# A nanobody against citrate lyase acyl carrier protein

The target is bacterial citrate lyase acyl carrier protein: MIGSKGVVMEIQKTASAGTTEKCDCLVTVSTGSGGRTVELKSKVLYEYGDRMVALVHHCLTQMGIQDALVEVEDMGAFDHILVARLQAAVYRSQDKTENIPWGDLLYE

The starting nanobody, numbered sequentially along its chain: QVQLVESGGGLVQAGGSLRLSCAASGSISSFGTAGWYRQAPGKQRELVAAITSFGRTNYADSVKGRFTLSRDNAKNTVYLQMNSLKPEDTAVYYCNVEGVGEYWGQGTQVTVSS

The two are predicted to dock like this:
Amino acid sequence: MIGSKGVVMEIQKTASAGTTEKCDCLVTVSTGSGGRTVELKSKVLYEYGDRMVALVHHCLTQMGIQDALVEVEDMGAFDHILVARLQAAVYRSQDKTENIPWGDLLYE
Amino acid sequence: QVQLVESGGGLVQAGGSLRLSCAASGSISSFGTAGWYRQAPGKQRELVAAITSFGRTNYADSVKGRFTLSRDNAKNTVYLQMNSLKPEDTAVYYCNVEGVGEYWGQGTQVTVSS
């Protein structure tokens, strides 16, 4: 497998990254049920929720992940914090014996 | 620094029950995913059960219906109730908690005799 560009990654186990402190978020990834689902709990849900969900889907697309449930408990995280937590959760969900080329596409 | 303290392991006859506890201490505001893995001699470590901060549980097929995972967020503690134990459940059980980092307990031995 080659990372991000043309690689299909799989969530292999449930994993989490982040905190519920101010300006942070707690992201959990797990196997889905044949697609991608994002569940969001946020203090700014109605005004920014659609944008946060779209950002998660964008990141999953860049990582080549087609089957996932992503649960986000947001306490006002900036976009780059949400992205970093999602990347870390995905990393933790992988079989660590495989090489995963994270490259410039994914930052932690 | 987060420390995990496991308890509740031991020797039990087949058909019996044990309850494992894993208490997290240190500067942690909440658990992300928490759960239990086990490793028998000569085998790979395997997931037994995990529970998310949203309360969703995931169990290994081999323990479904016999083991129940729960969490007490106020005490930062995760519990594994193990019923109808079989000799095949004999292993070292490890607590795992994820948040800012990944944290593992030192393991507690569970031995099920026939």

Every structure and binding effect here comes from computation, not from experiment.

## CDR2 and the tip of CDR3

The first mutant is R56D+V100N+G101D. In CDR2, Arg56 rests against target Leu69 and forms a salt bridge with target Glu71. In CDR3, Val100 lies against the target's Thr19 and hydrogen-bonds through its backbone to Gly18 and Arg92, while Gly101 grazes that same arginine. The combination is predicted to impair binding, and it yields no reliable pose. Facing Glu71 with another acid is a plausible cause, though the replacements cannot be judged separately.

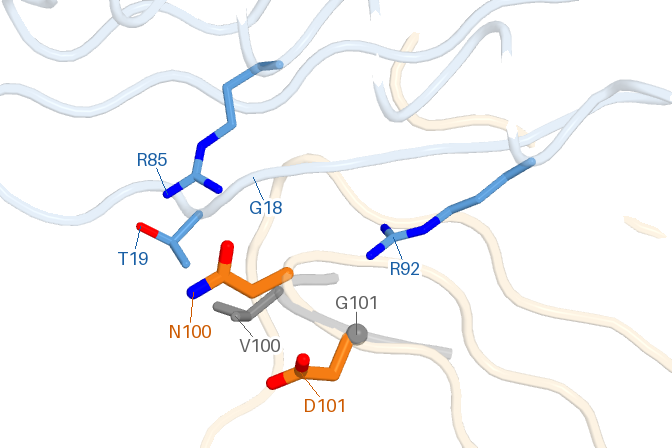
V100N and G101D overlaid on the starting pose near target Gly18, Thr19, Arg85 and Arg92, with old side chains gray, new ones orange and target residues blue. These views use one predicted model apiece and draw its polar contacts as dashes; a bond that most other predictions lack is treated as absent in the text.

V100Y changes only the valine beside target Thr19, whose backbone bonds to target Gly18 and Arg92. It is predicted to improve binding and becomes the incumbent, the design that later mutants build on and are compared with. Tyr100 has the same partners as valine, so the contacts do not explain the gain. A longer side chain may simply cover Thr19 better.

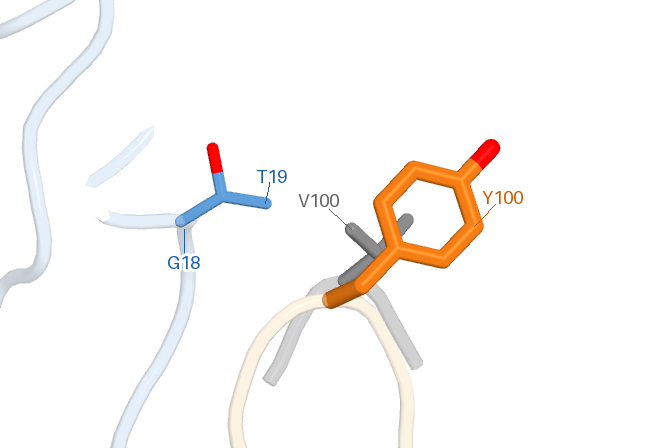
V100Y beside target Gly18 and Thr19.

Next comes F31Y+T52R+R56Y. Phe31, in CDR1, brushes target Leu26. Thr52 sits against the target's Thr28 and hydrogen-bonds to its Glu71, and in this incumbent Arg56 pairs with both Glu39 and Glu71 while touching Leu69. The mutant is predicted to destabilize the complex severely, with no dependable pose. Tyrosine cannot supply the lost salt bridges, and arginine may be too long for position 52, but either explanation is an inference.

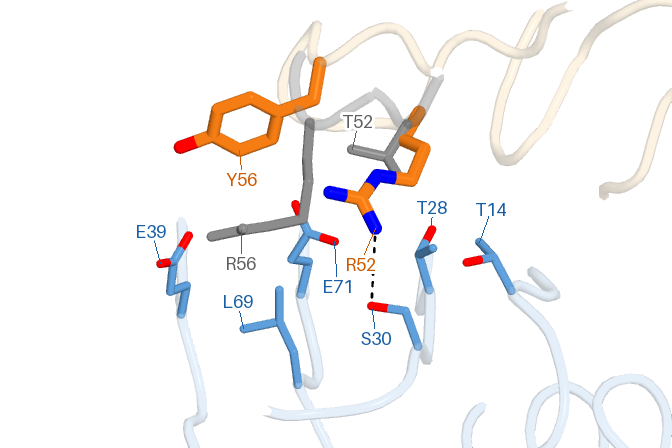
T52R and R56Y near target Thr28, Glu39, Leu69 and Glu71.

## CDR3 and CDR1 along the target's strand and loop

E98W replaces a CDR3 glutamate that lies against target Ala15 and Ser16 and hydrogen-bonds to the Ser16 backbone. This replacement is predicted to be very harmful, and the model cannot place the nanobody with confidence. An exposed backbone at a strand's edge suits a polar partner, and tryptophan probably forfeits the bond while crowding the site.

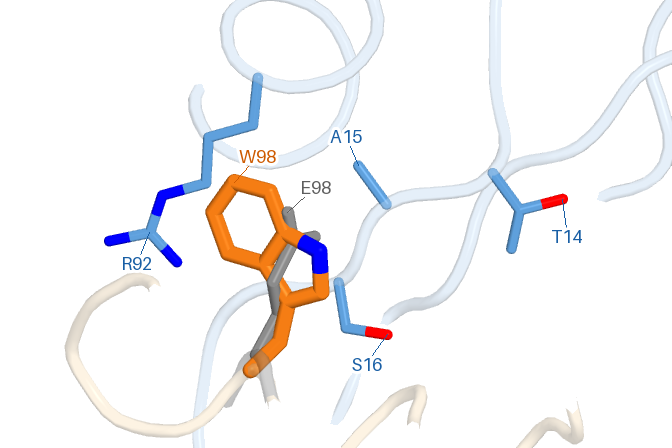
E98W near target Thr14, Ala15, Ser16 and Arg92.

G32L+F54A+G99P alters every CDR. Gly32 lightly contacts target Ser16, Leu26 and Thr28, and Phe54 spreads over target Glu39, Lys41, Glu71 and Val72. The backbone of Gly99 bonds to target Gly18 and Arg92. Binding is predicted to be greatly impaired, and no convincing pose emerges. Each replacement is suspect: leucine adds bulk in a close spot, alanine removes a broad ring, and proline restricts the backbone and cannot donate a hydrogen bond.

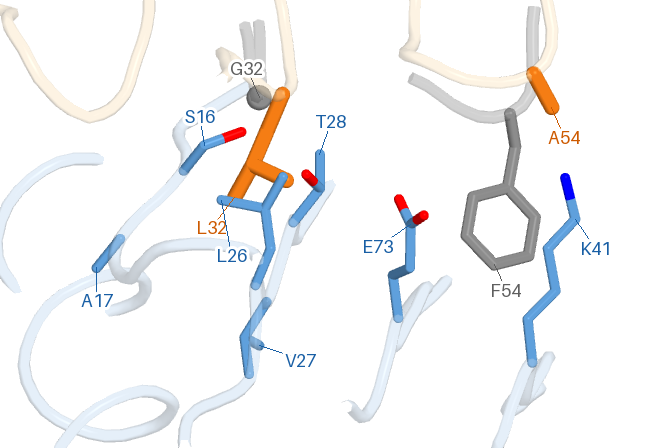
F54A and G32L overlaid on the incumbent's pose near target Ser16, Leu26, Thr28 and Lys41.

In S30N+E98N+G99I, the nanobody's Ser30 starts with only glancing contact to target Thr20 and Leu26. Glu98 and Gly99 supply hydrogen bonds to target Ser16, Gly18 and Arg92. Together the replacements are predicted to be very harmful, leaving the binding mode uncertain. Asparagine may be too short to reach as glutamate does, and isoleucine may strain the loop, though neither is tested alone.

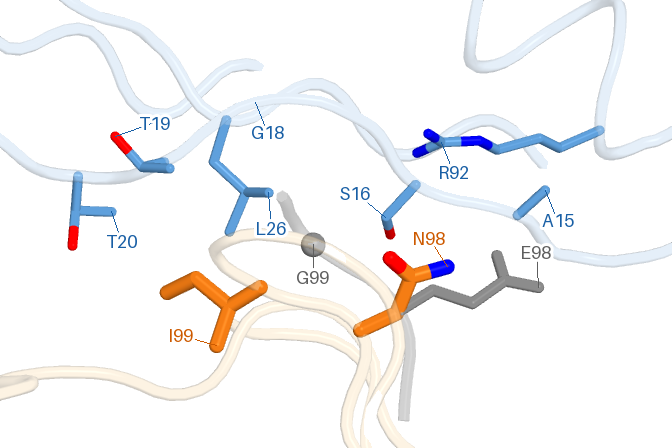
E98N and G99I near target Ala15, Ser16, Gly18 and Arg92.

Y100Q exchanges the tyrosine that contacts target Thr19 and bonds through its backbone to target Gly18 and Arg92. The swap is predicted to be harmless but no improvement, so tyrosine stays. Gln100 keeps the Gly18 bond and the Thr19 contact, although the Arg92 bond disappears. An aromatic ring therefore seems unnecessary here, and the main chain's pairing with Gly18 may matter more.

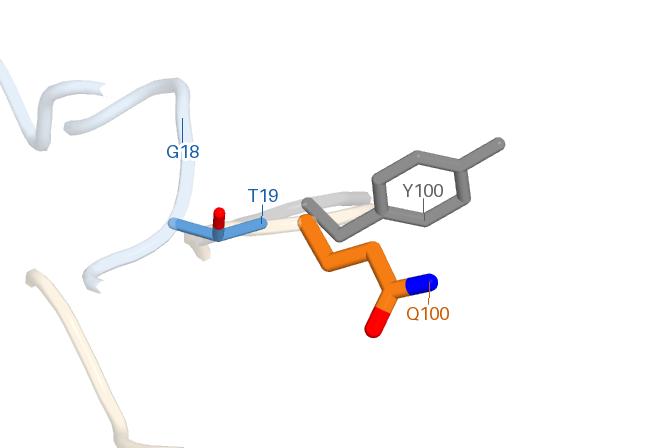
Y100Q beside target Gly18 and Thr19.

## CDR2 on the strands and CDR3 at the loop

T52N concerns the CDR2 threonine that touches target Thr28 and hydrogen-bonds to target Glu71. Modest as it looks, the replacement is predicted to destabilize the complex sharply, and no trustworthy pose remains. Threonine offers a hydroxyl and a methyl close to the backbone. Asparagine is also polar, but it lacks the methyl and holds its bonding groups farther out, which probably spoils the fit.

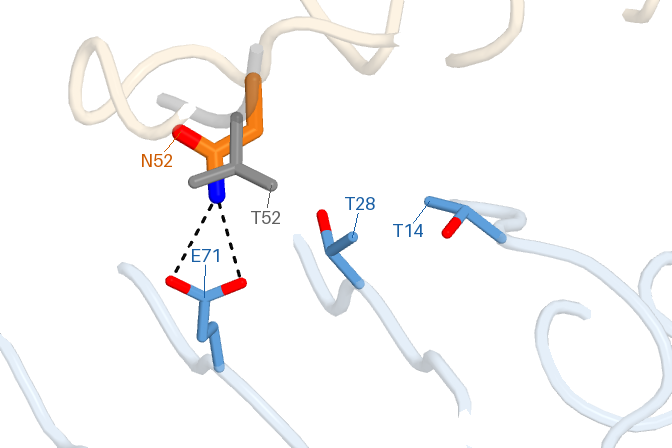
T52N near target Thr14, Thr28 and Glu71.

G99T adds a side chain to the glycine whose backbone bonds to target Gly18 and Arg92. It is predicted to impair binding. Thr99 keeps those bonds and even adds one from its side chain to the Gly18 backbone, so the contacts do not account for the loss. Glycine may allow a close approach or a backbone shape that other residues find costly. An extra hydrogen bond need not make a better design.

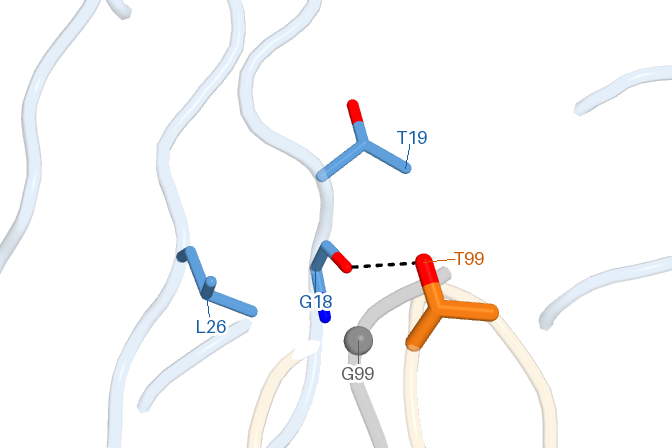
G99T near target Gly18, Thr19 and Leu26.

S29R+F54Y+G99N changes Ser29, which hydrogen-bonds to target Thr20, along with Phe54, which covers target Glu39, Lys41, Glu71 and Val72, and Gly99, the partner of target Gly18 and Arg92. A large loss of binding is predicted, and the nanobody finds no well-defined position. Losing the glycine could contribute, as G99T suggests, so this says little about whether position 54 accepts a hydroxyl.

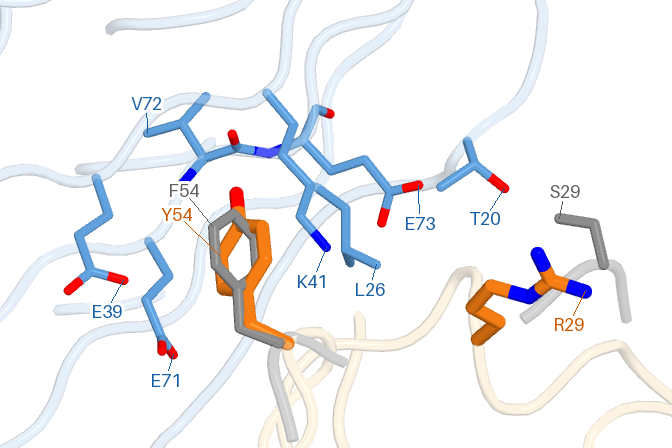
F54Y and S29R overlaid on the incumbent's pose near target Thr20, Glu39, Lys41, Glu71 and Val72.

S30T+R56E+G99D involves the nanobody's Ser30, at the fringe of target Thr20 and Leu26. It also replaces Arg56, paired with target Glu39 and Glu71, and Gly99, bonded to target Gly18 and Arg92. This set is predicted to be very harmful and gives no credible pose. A glutamate at 56 would probably be repelled by the acids that held arginine, but the simultaneous loss of Gly99 prevents a clean verdict.

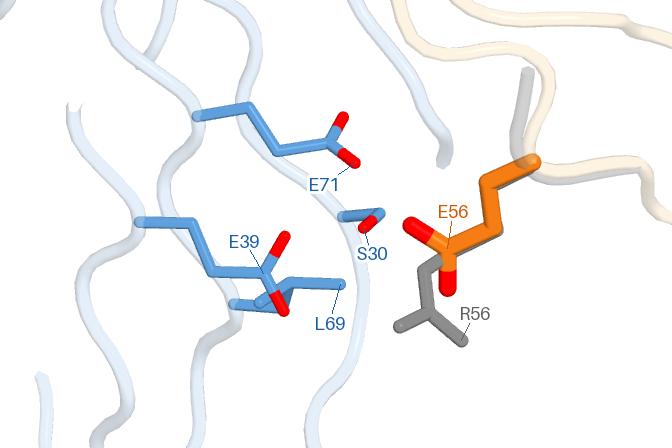
R56E overlaid on the incumbent's pose near target Ser30, Glu39, Leu69 and Glu71.

## CDR1 and CDR2 around target Thr14 and Thr28

T33V replaces a CDR1 threonine that leans on target Thr14 and hydrogen-bonds to target Ser16 through both side chain and backbone. It is predicted to stabilize the complex substantially, and this mutant takes over as the incumbent. Val33 gives up the Ser16 bonds and nestles against target Thr14 and Ala15. Elsewhere, the Gly32 backbone gains a hydrogen bond to target Thr28, and Thr52 settles against target Glu71. Valine is nearly threonine's shape, with a methyl in place of the hydroxyl, so the site probably prefers a nonpolar group that lets the neighbors seat more closely.

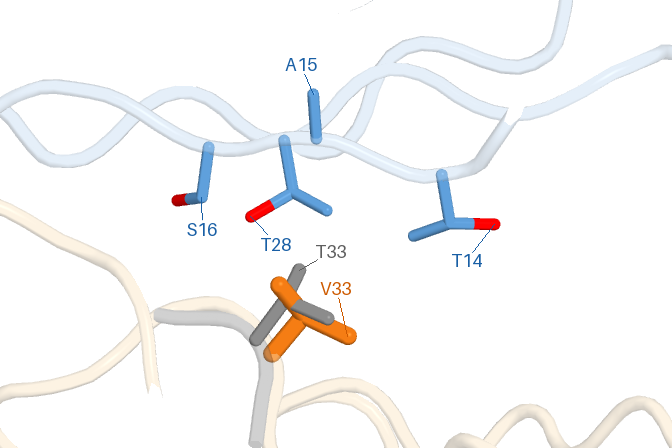
T33V near target Thr14, Ala15, Ser16 and Thr28.

G32H changes the adjacent glycine, now bonded through its backbone to target Thr28. The replacement is predicted to impair binding heavily, and the pose becomes unreliable. With the main chain so near the target, there is probably no room for a ring. The earlier mutant carrying leucine here fits that reading.

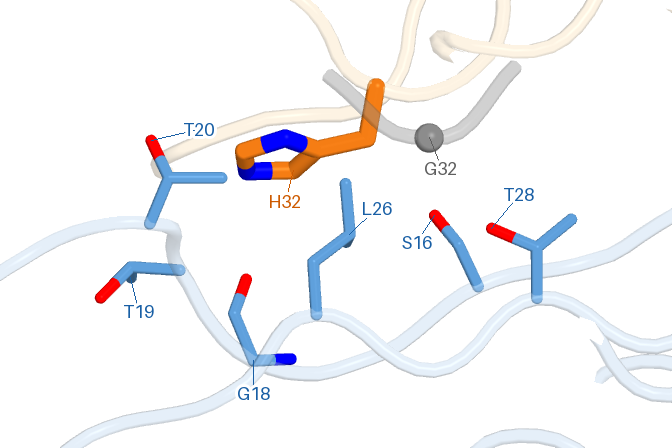
G32H near target Ser16, Gly18, Leu26 and Thr28.

A50V enlarges a CDR2 alanine that has no consistent contact with the target. It is predicted to leave binding essentially unchanged, and the incumbent keeps alanine. Val50 just reaches target Thr14, apparently too lightly to matter.

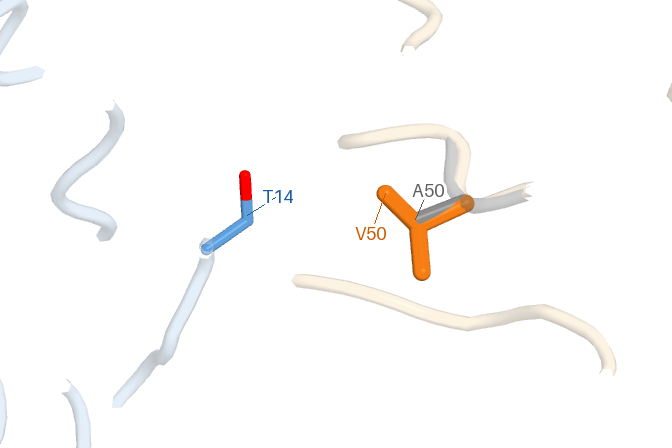
A50V beside target Thr14, with the incumbent overlaid on the new pose.

F31Y+A50V+N58H combines that replacement of the noncontacting Ala50 with changes to Phe31, which skims target Leu26, and Asn58, which skims target Thr14. The trio is predicted to be helpful, and all three pass into the new incumbent. Tyr31 remains marginal, Val50 now sits firmly against Thr14, and His58 hydrogen-bonds to the target's Ser30. The new bond and closer packing could both contribute. A50V made no difference alone, so the gain seems to need at least one of its companions, but it cannot be assigned further.

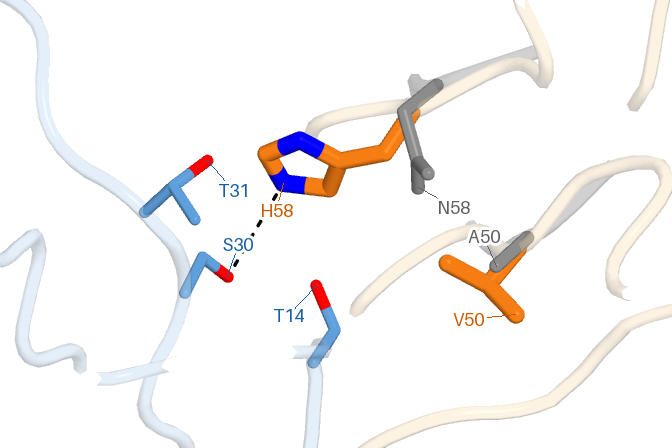
N58H and A50V near target Thr14, Ser30 and Thr31.

## The outer face of CDR2

S53K+F54L+H58D starts from Ser53, in slight contact with target Leu26 and Glu73, Phe54, lying across target Glu39, Lys41, Glu71 and Val72, and His58, bonded to target Ser30. The mutant is predicted to destabilize the complex greatly. Lys53 gains a salt bridge with target Glu73, and Val33 picks up contact with target Ser16. However, Leu54 retains only Glu71, and Asp58 loses the Ser30 bond and merely grazes Thr14. The bond from Gly32 to target Thr28 and the bridge from Arg56 to target Glu39 also vanish. The new charge pair apparently cannot offset this wider loosening.

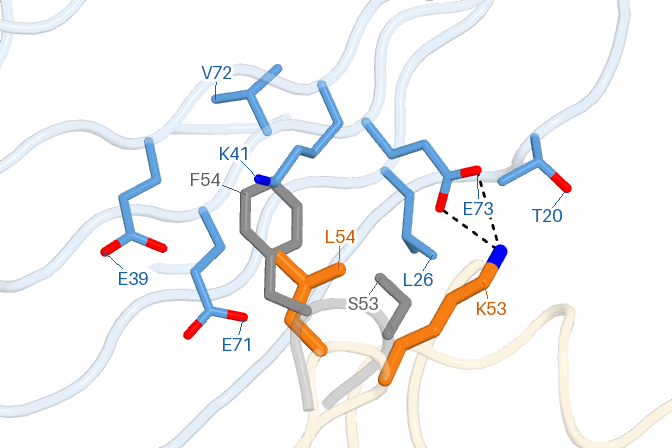
F54L and S53K near target Glu39, Lys41, Glu71, Val72 and Glu73.

## The whole interface

The best design carries F31Y+T33V+A50V+N58H+V100Y. It is predicted to bind much better than the starting nanobody, with a confidently modelled interface.

Its sequence is: QVQLVESGGGLVQAGGSLRLSCAASGSISSYGVAGWYRQAPGKQRELVAVITSFGRTHYADSVKGRFTLSRDNAKNTVYLQMNSLKPEDTAVYYCNVEGYGEYWGQGTQVTVSS

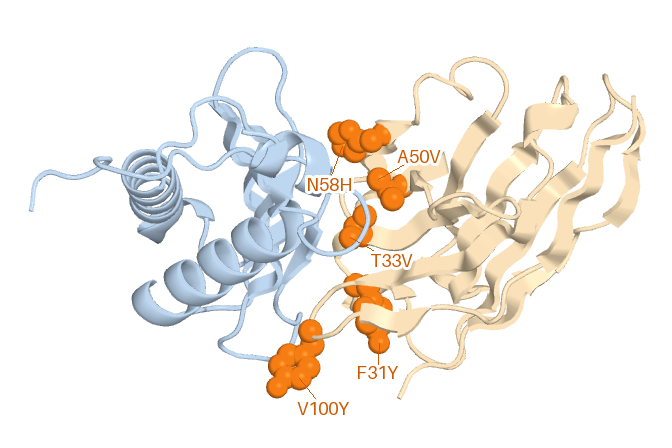
The final complex, with the target pale blue, the nanobody pale orange and side chains that differ from the start shown as orange spheres.

Against target Thr14 and Ala15, the predictions favor compact nonpolar side chains, above all Val33, with Val50 a neutral addition on its own. They favor glycine at nanobody positions 32 and 99, where the backbone bonds to target Thr28 and Gly18, respectively. Glu98 suits the exposed backbone of target Ser16, and tyrosine or glutamine serves at 100, beside target Thr19.

In CDR2, the predictions favor the small, hydroxyl-bearing Thr52 between target Thr28 and Glu71. The broad ring of Phe54, the positive charge of Arg56 facing target Glu39 and Glu71, and the hydrogen bond from His58 to target Ser30 also look worth keeping, although these positions change only in combinations.

The predictions argue against side chains on either glycine, bulk at 98, asparagine at 52 and, less directly, an acid at 56. They also discourage adding a hydrogen bond or salt bridge at the expense of a close fit.